Student: Which surface of the target does this minibinder cover? The target is the Inhibitor I9 domain of subtilisin-like protease 2 from Trichophyton verrucosum.

Target sequence: QYIVTLKEGLTSAQIRDHKKWVSSVHRANLDSFAAGASGVETEGIMKHFHIHDLNMYSGGFDEKTVEDLSRNPYVKSVHPDQHVYLA

Starting binder, 72 residues: QAEEVELRVSYPADGSGPTEMNMLRIGARDYVKRLLPSVKRVVIRFPPSNKSIEEIKRQMEREIDRVIAENQ

This is the structural model for those sequences.
């Protein structure tokens, strides 16, 4: 499971478009893994958090989707959701 | 600039698990760093809840105080 932090200053439309994009990418990657009709190996976006203009979400994503997230221009960072030491 | 700021959280503490707390920690740290050096204290406000949240609130405020001290 991963925590995704988006860049500051994104509009509501940009955040919505990003979430649609990541969900689409995740579905496409799951289809390539021959997942069952209703089952997904990972659940995609699960929880949302925002504070002022900073938007974050958590999700279960496969490694290929995480690579795509890391290259997305709206993404500030991606962290594994476990014992994270913050600077 | 205000020296004390109220941080409003988008989820109730009584339903929070490790993931929600990690997101709050990451987000609060980033928010506080954007307000330095003027901010000296951040008070957290969770949405209304049926359960006591005071210990969680105190724990998170202590974490934020550490961030402020480290980045003064």
């Amino acid at each position: 499971q991963y925590i995704v932090t988006l860049k500051e200053g994104l509009t509501s439309a940009q955040i919505r478009d990003h979430k649609k994009w990541v969900s689409s990418v995740h579905r496409a990657n799951l289809d390539s893994f021959a997942a069952g009709a209703s089952g997904v190996e990972t659940e995609g976006i699960m929880k949302h958090f925002h504070i002022h203009d900073l938007n974050m979400y958590s999700g279960g994503f496969d490694e290929k989707t995480v690579e795509d997230l890391s290259r997305n221009p709206y993404v500030k960072s991606v962290h594994p959701d476990q014992h994270v030491y913050l600077a | 600039q205000a020296e004390e700021v109220e941080l409003r959280v988008s989820y109730p503490a009584d339903g929070s698990g490790p993931t929600e707390m990690n997101m709050l920690r990451i987000g609060a740290r980033d928010y506080v760093k954007r307000l330095l050096p003027s901010v000296k204290r951040v008070v957290i406000r969770f949405p209304p809840s049926n359960k006591s949240i005071e210990e969680i609130k105190r724990q998170m405020e202590r974490e934020i105080d550490r961030v402020i001290a480290e980045n003064q």

Tutor: Mostly a face of strands, where the target's hydrophobic Ile3, Phe49, Ile51, Leu54 and Met56 are bordered by polar Lys47, His52, Asp53, Lys76 and Asp81. The binder meets it with its first helix and first strand. All structures and outcomes here are computed, not measured in experiments. Each candidate is compared with the reference, the best design so far.

Student: Would Leu24→Trp, in the binder's first helix, be a gain or a loss for binding?

Tutor: A predicted loss, so leucine stays. It rests against target Phe49, whereas tryptophan cannot be placed reliably, perhaps because it is too bulky.

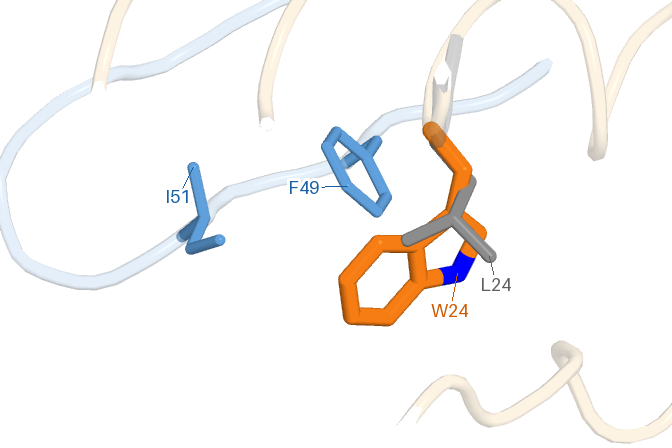
Leu24→Trp, with the old side chain gray, the new one orange, and target Phe49 and Ile51 blue. Each close-up shows one of several predicted models, with close polar atoms joined by dashes; only those that persist from model to model count as bonds in the text.

Student: What follows from Phe46→Tyr in the second strand with Glu70→Ala in the second helix?

Tutor: Improvement, as modelled, giving a new reference. Neither position steadily touches the target before or after, and neither swap can be credited alone. Binder Leu7 and Tyr11 lose contacts while the second helix engages: its Lys57 and Ile64 meet target Phe49 and Ile51, and its Asp65 hydrogen-bonds to target His52.

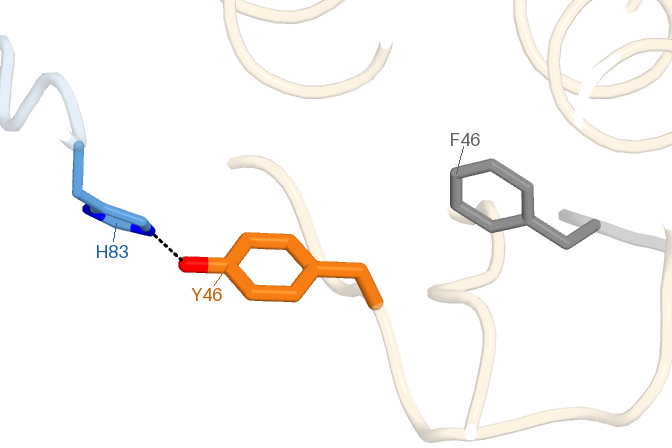
Phe46→Tyr and target His83, with the old binder overlaid on the new pose.

Student: What is the expected outcome of Leu35→Lys in the first helix?

Tutor: Probably slightly improved binding, and the swap is kept. Neither side chain holds a target contact, so the effect seems indirect. Binder Lys57 gains hydrogen bonds to target His50 and binder Glu61 meets target Ile51, while some first-helix contacts disappear.

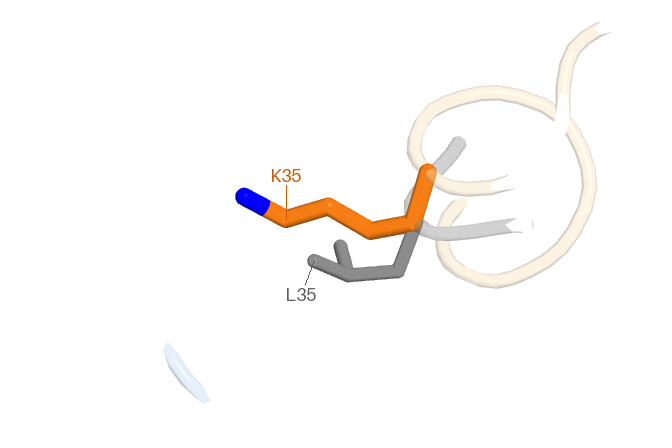
Leu35→Lys, with no target residue close enough to draw.

Student: Is Asp65→Tyr, in the second helix, a gain or a loss?

Tutor: A large predicted loss, so it is dropped. Aspartate hydrogen-bonds to target His52, but tyrosine finds no lasting partner. The binder shifts, and its Arg34 loses a salt bridge to target Asp53. The short carboxylate may help anchor the pose.

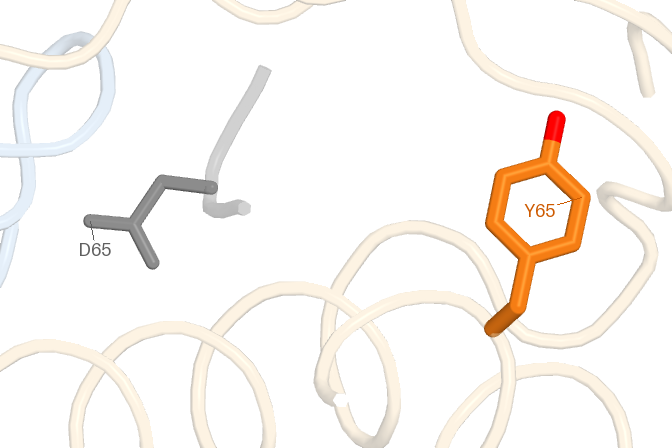
Asp65→Tyr, with the old binder overlaid on the new pose.

Student: How would you sum up Asn22→Ala in the first helix?

Tutor: A predicted decline, so asparagine remains. It hydrogen-bonds to the target's Asp81 and Gln82 backbone and touches its Tyr85. Alanine only grazes target Ile3 and Asp81, suggesting that this polar edge needs the amide's bonds.

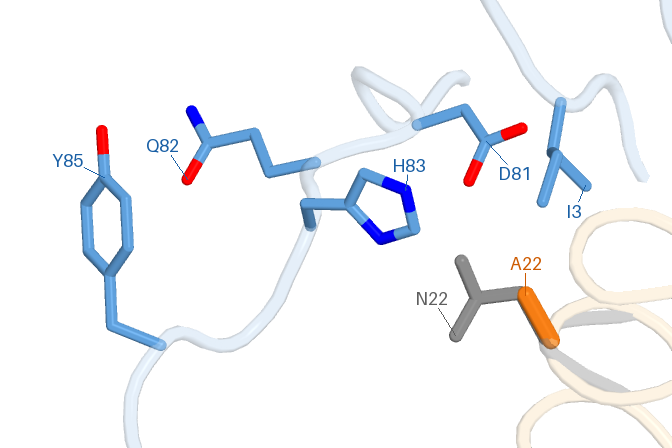
Asn22→Ala with target Ile3, Asp81, Gln82, His83 and Tyr85.

Student: What should we expect from Ser38→Asn, in a binder loop?

Tutor: Binding is predicted to be about unchanged, and the reference stands. Neither residue engages the target steadily, though contacts elsewhere rearrange.

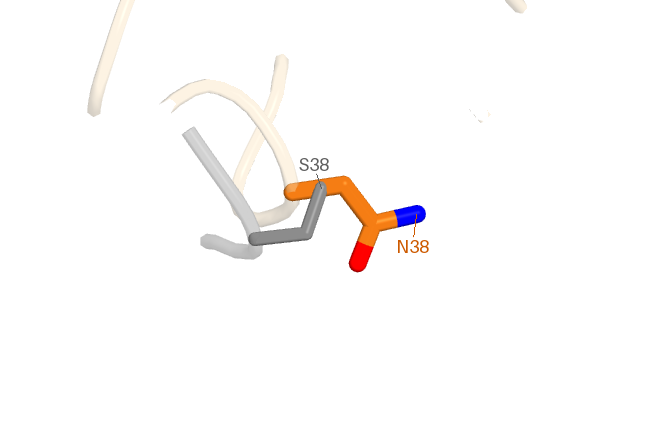
Ser38→Asn in close-up.

Student: Would Tyr11→Met, in the first strand, help or hurt?

Tutor: It hurts greatly in the prediction and is discarded. Tyrosine has no stable contact in this reference, while methionine reaches target Phe49. But the pose shifts, separating binder Lys57 from that ring and binder Tyr31 from target His52. One new contact may cost several established ones.

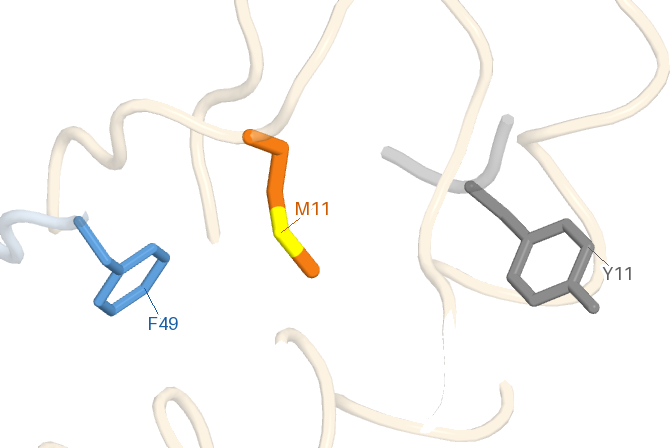
Tyr11→Met and target Phe49, with the old binder overlaid on the new pose.

Student: Briefly, what is the consequence of Asp30→Met in the first helix?

Tutor: Essentially none is predicted, so aspartate stays. It touches target Leu54 and forms a salt bridge with target Lys76, whereas methionine lies against target Thr5 and Lys76. New packing may offset the missing charge pair.

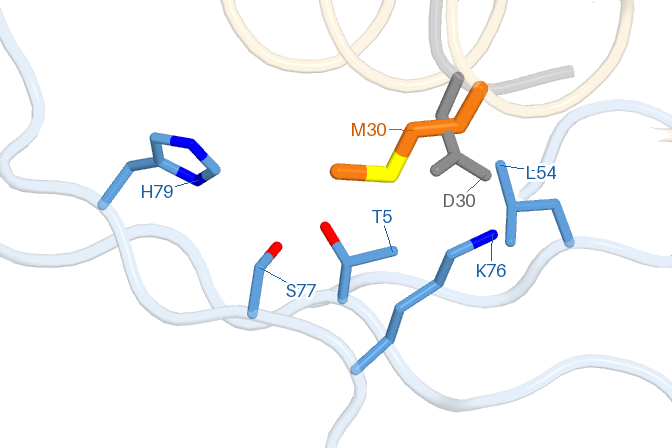
Asp30→Met with target Thr5, Leu54, Lys76, Ser77 and His79.

Student: What is the likely outcome of Arg29→Glu in the same helix?

Tutor: Improved binding is expected, and this candidate becomes the reference. Neither residue contacts the target consistently, so the cause is unclear. Elsewhere, binder Pro18 meets target His83 and binder Glu61 hydrogen-bonds to the target's His52 backbone.

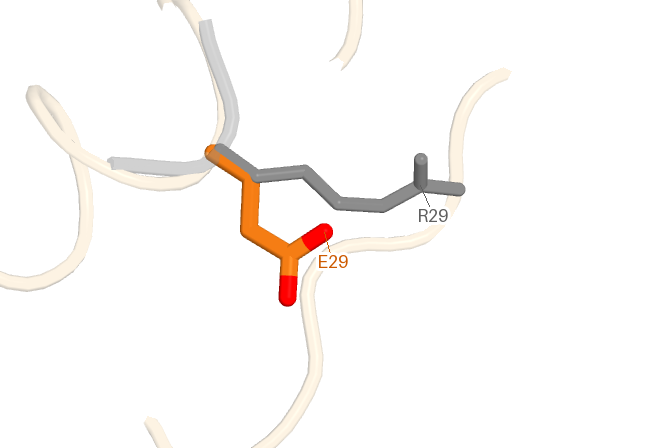
Arg29→Glu in close-up.

Student: Gain or loss for Gly27→Tyr, also in that helix?

Tutor: A large computed loss, so glycine is retained. It just brushes target Ile51, Leu54 and Met56. Tyrosine presses against target Ile51, His52 and Leu54, but binder Thr19, Asn22 and Asp30 each lose a contact. The ring probably keeps the helix from seating closely.

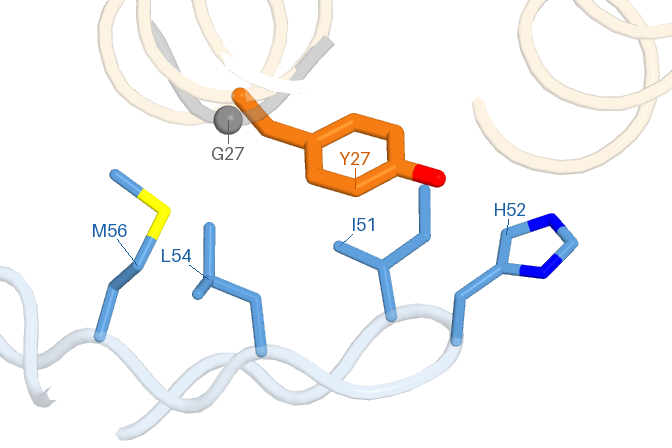
Gly27→Tyr with target Ile51, His52, Leu54 and Met56.

Student: What is the short verdict on Val9→Gln in the first strand?

Tutor: Slight predicted improvement, which is carried forward. Position 9 has no steady target partner either way. Binder Tyr46 now touches target Val84, a possible indirect benefit.

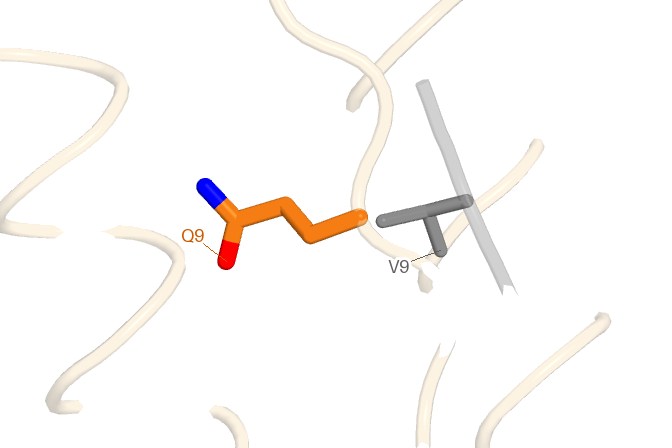
Val9→Gln in close-up.

Student: What is expected of Ser38→Gly, back in the loop?

Tutor: Probably unchanged binding, so serine stays. Like serine and asparagine, glycine makes no lasting target contact, which may explain the tolerance here.

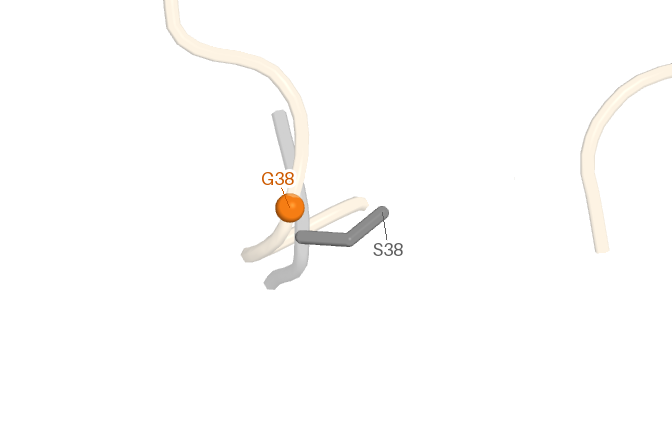
Ser38→Gly in close-up.

Student: Does binding gain or lose from Pro47→Thr in the second strand?

Tutor: It is predicted to gain, making this the reference. Neither residue steadily meets the target, and binder Tyr31 loses touch with target Asp53, so the contacts don't explain it.

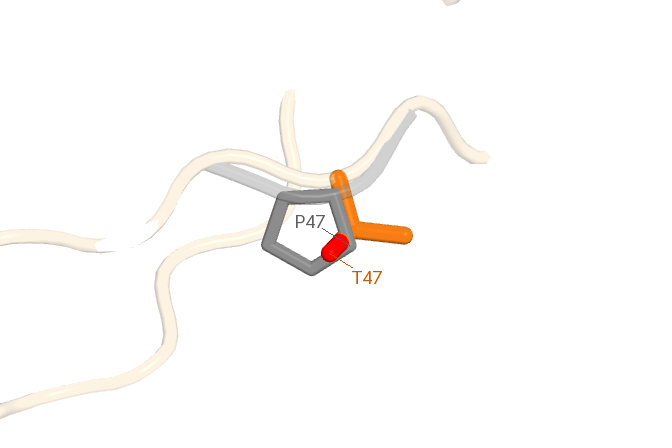
Pro47→Thr in close-up.

Student: How would you describe Glu61→Tyr, in the second helix?

Tutor: A steep modelled decline, so glutamate stays. It lies against target Ile51 and His52 and hydrogen-bonds to the latter's backbone. Tyrosine still touches Ile51 but bonds instead to the target's His50 backbone, which binder Lys57 releases. The ring may disrupt how these two binder residues share that edge.

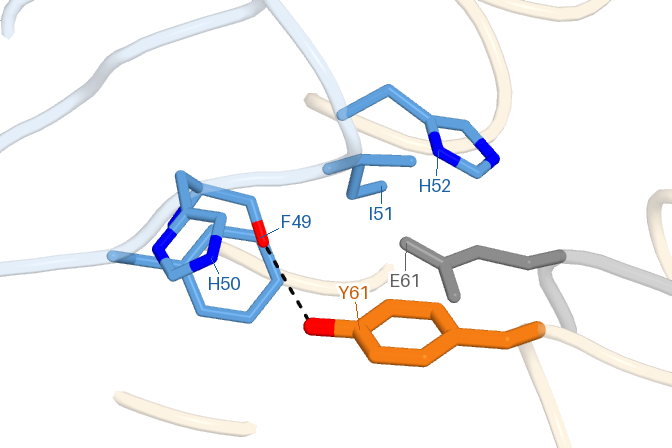
Glu61→Tyr with target Phe49, His50, Ile51 and His52.

Student: What is the expected outcome of Tyr11→Arg in the first strand with Pro18→Ala in the first helix?

Tutor: Probably little change, and the reference holds. Tyrosine by now touches target Leu86, while arginine contacts target Ala87 and hydrogen-bonds to its backbone. Proline rests on target His83, which alanine scarcely reaches. The swaps may cancel or each matter little.

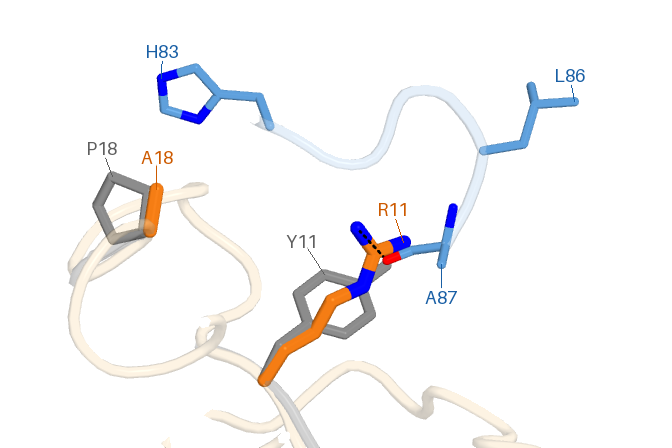
Tyr11→Arg and Pro18→Ala with target His83, Leu86 and Ala87.

Student: Which design is best overall?

Tutor: The one carrying Val9→Gln, Arg29→Glu, Leu35→Lys, Phe46→Tyr, Pro47→Thr and Glu70→Ala. It is predicted to bind far better than the start, with a confidently modelled interface, although none of those residues steadily contacts the target in it.

Its sequence: QAEEVELRQSYPADGSGPTEMNMLRIGAEDYVKRKLPSVKRVVIRYTPSNKSIEEIKRQMEREIDRVIAANQ

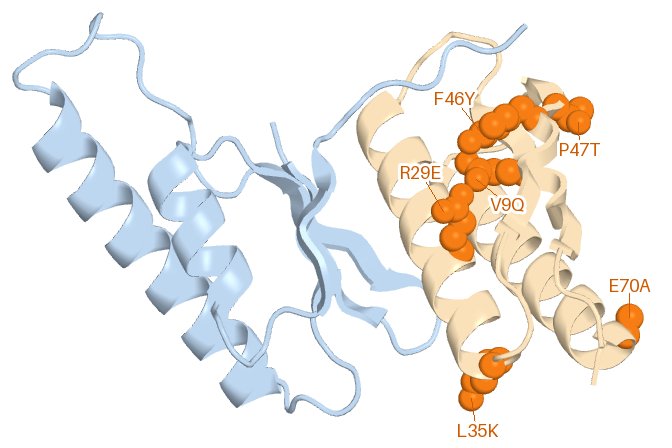
The final complex, with the target pale blue, the binder pale orange and changed side chains as orange spheres.

Student: So what does this target want from a binder?

Tutor: The predictions favor a hydrophobic center, with binder Met23, Leu24 and Ile26 covering target Ile3, Phe49, Ile51 and Met56, and tiny Gly27 alongside them on the helix. Around it they favor matched polar groups: binder Thr19 and Asn22 hydrogen-bonding to target Asp81, binder Glu20 pairing with target Lys47, and binder Arg34 with target Glu8 and Asp53. On the second helix, Lys57, Glu61 and Asp65 supply hydrogen bonds to target His50 and His52, while binder Ile64 covers target Ile51.

Binder positions 30 and 38 tolerate the swaps tried, and the predicted gains come from outside the main contacts. The predictions argue against large aromatics at binder positions 24, 27, 61 and 65, methionine at 11, and removing the amide at 22.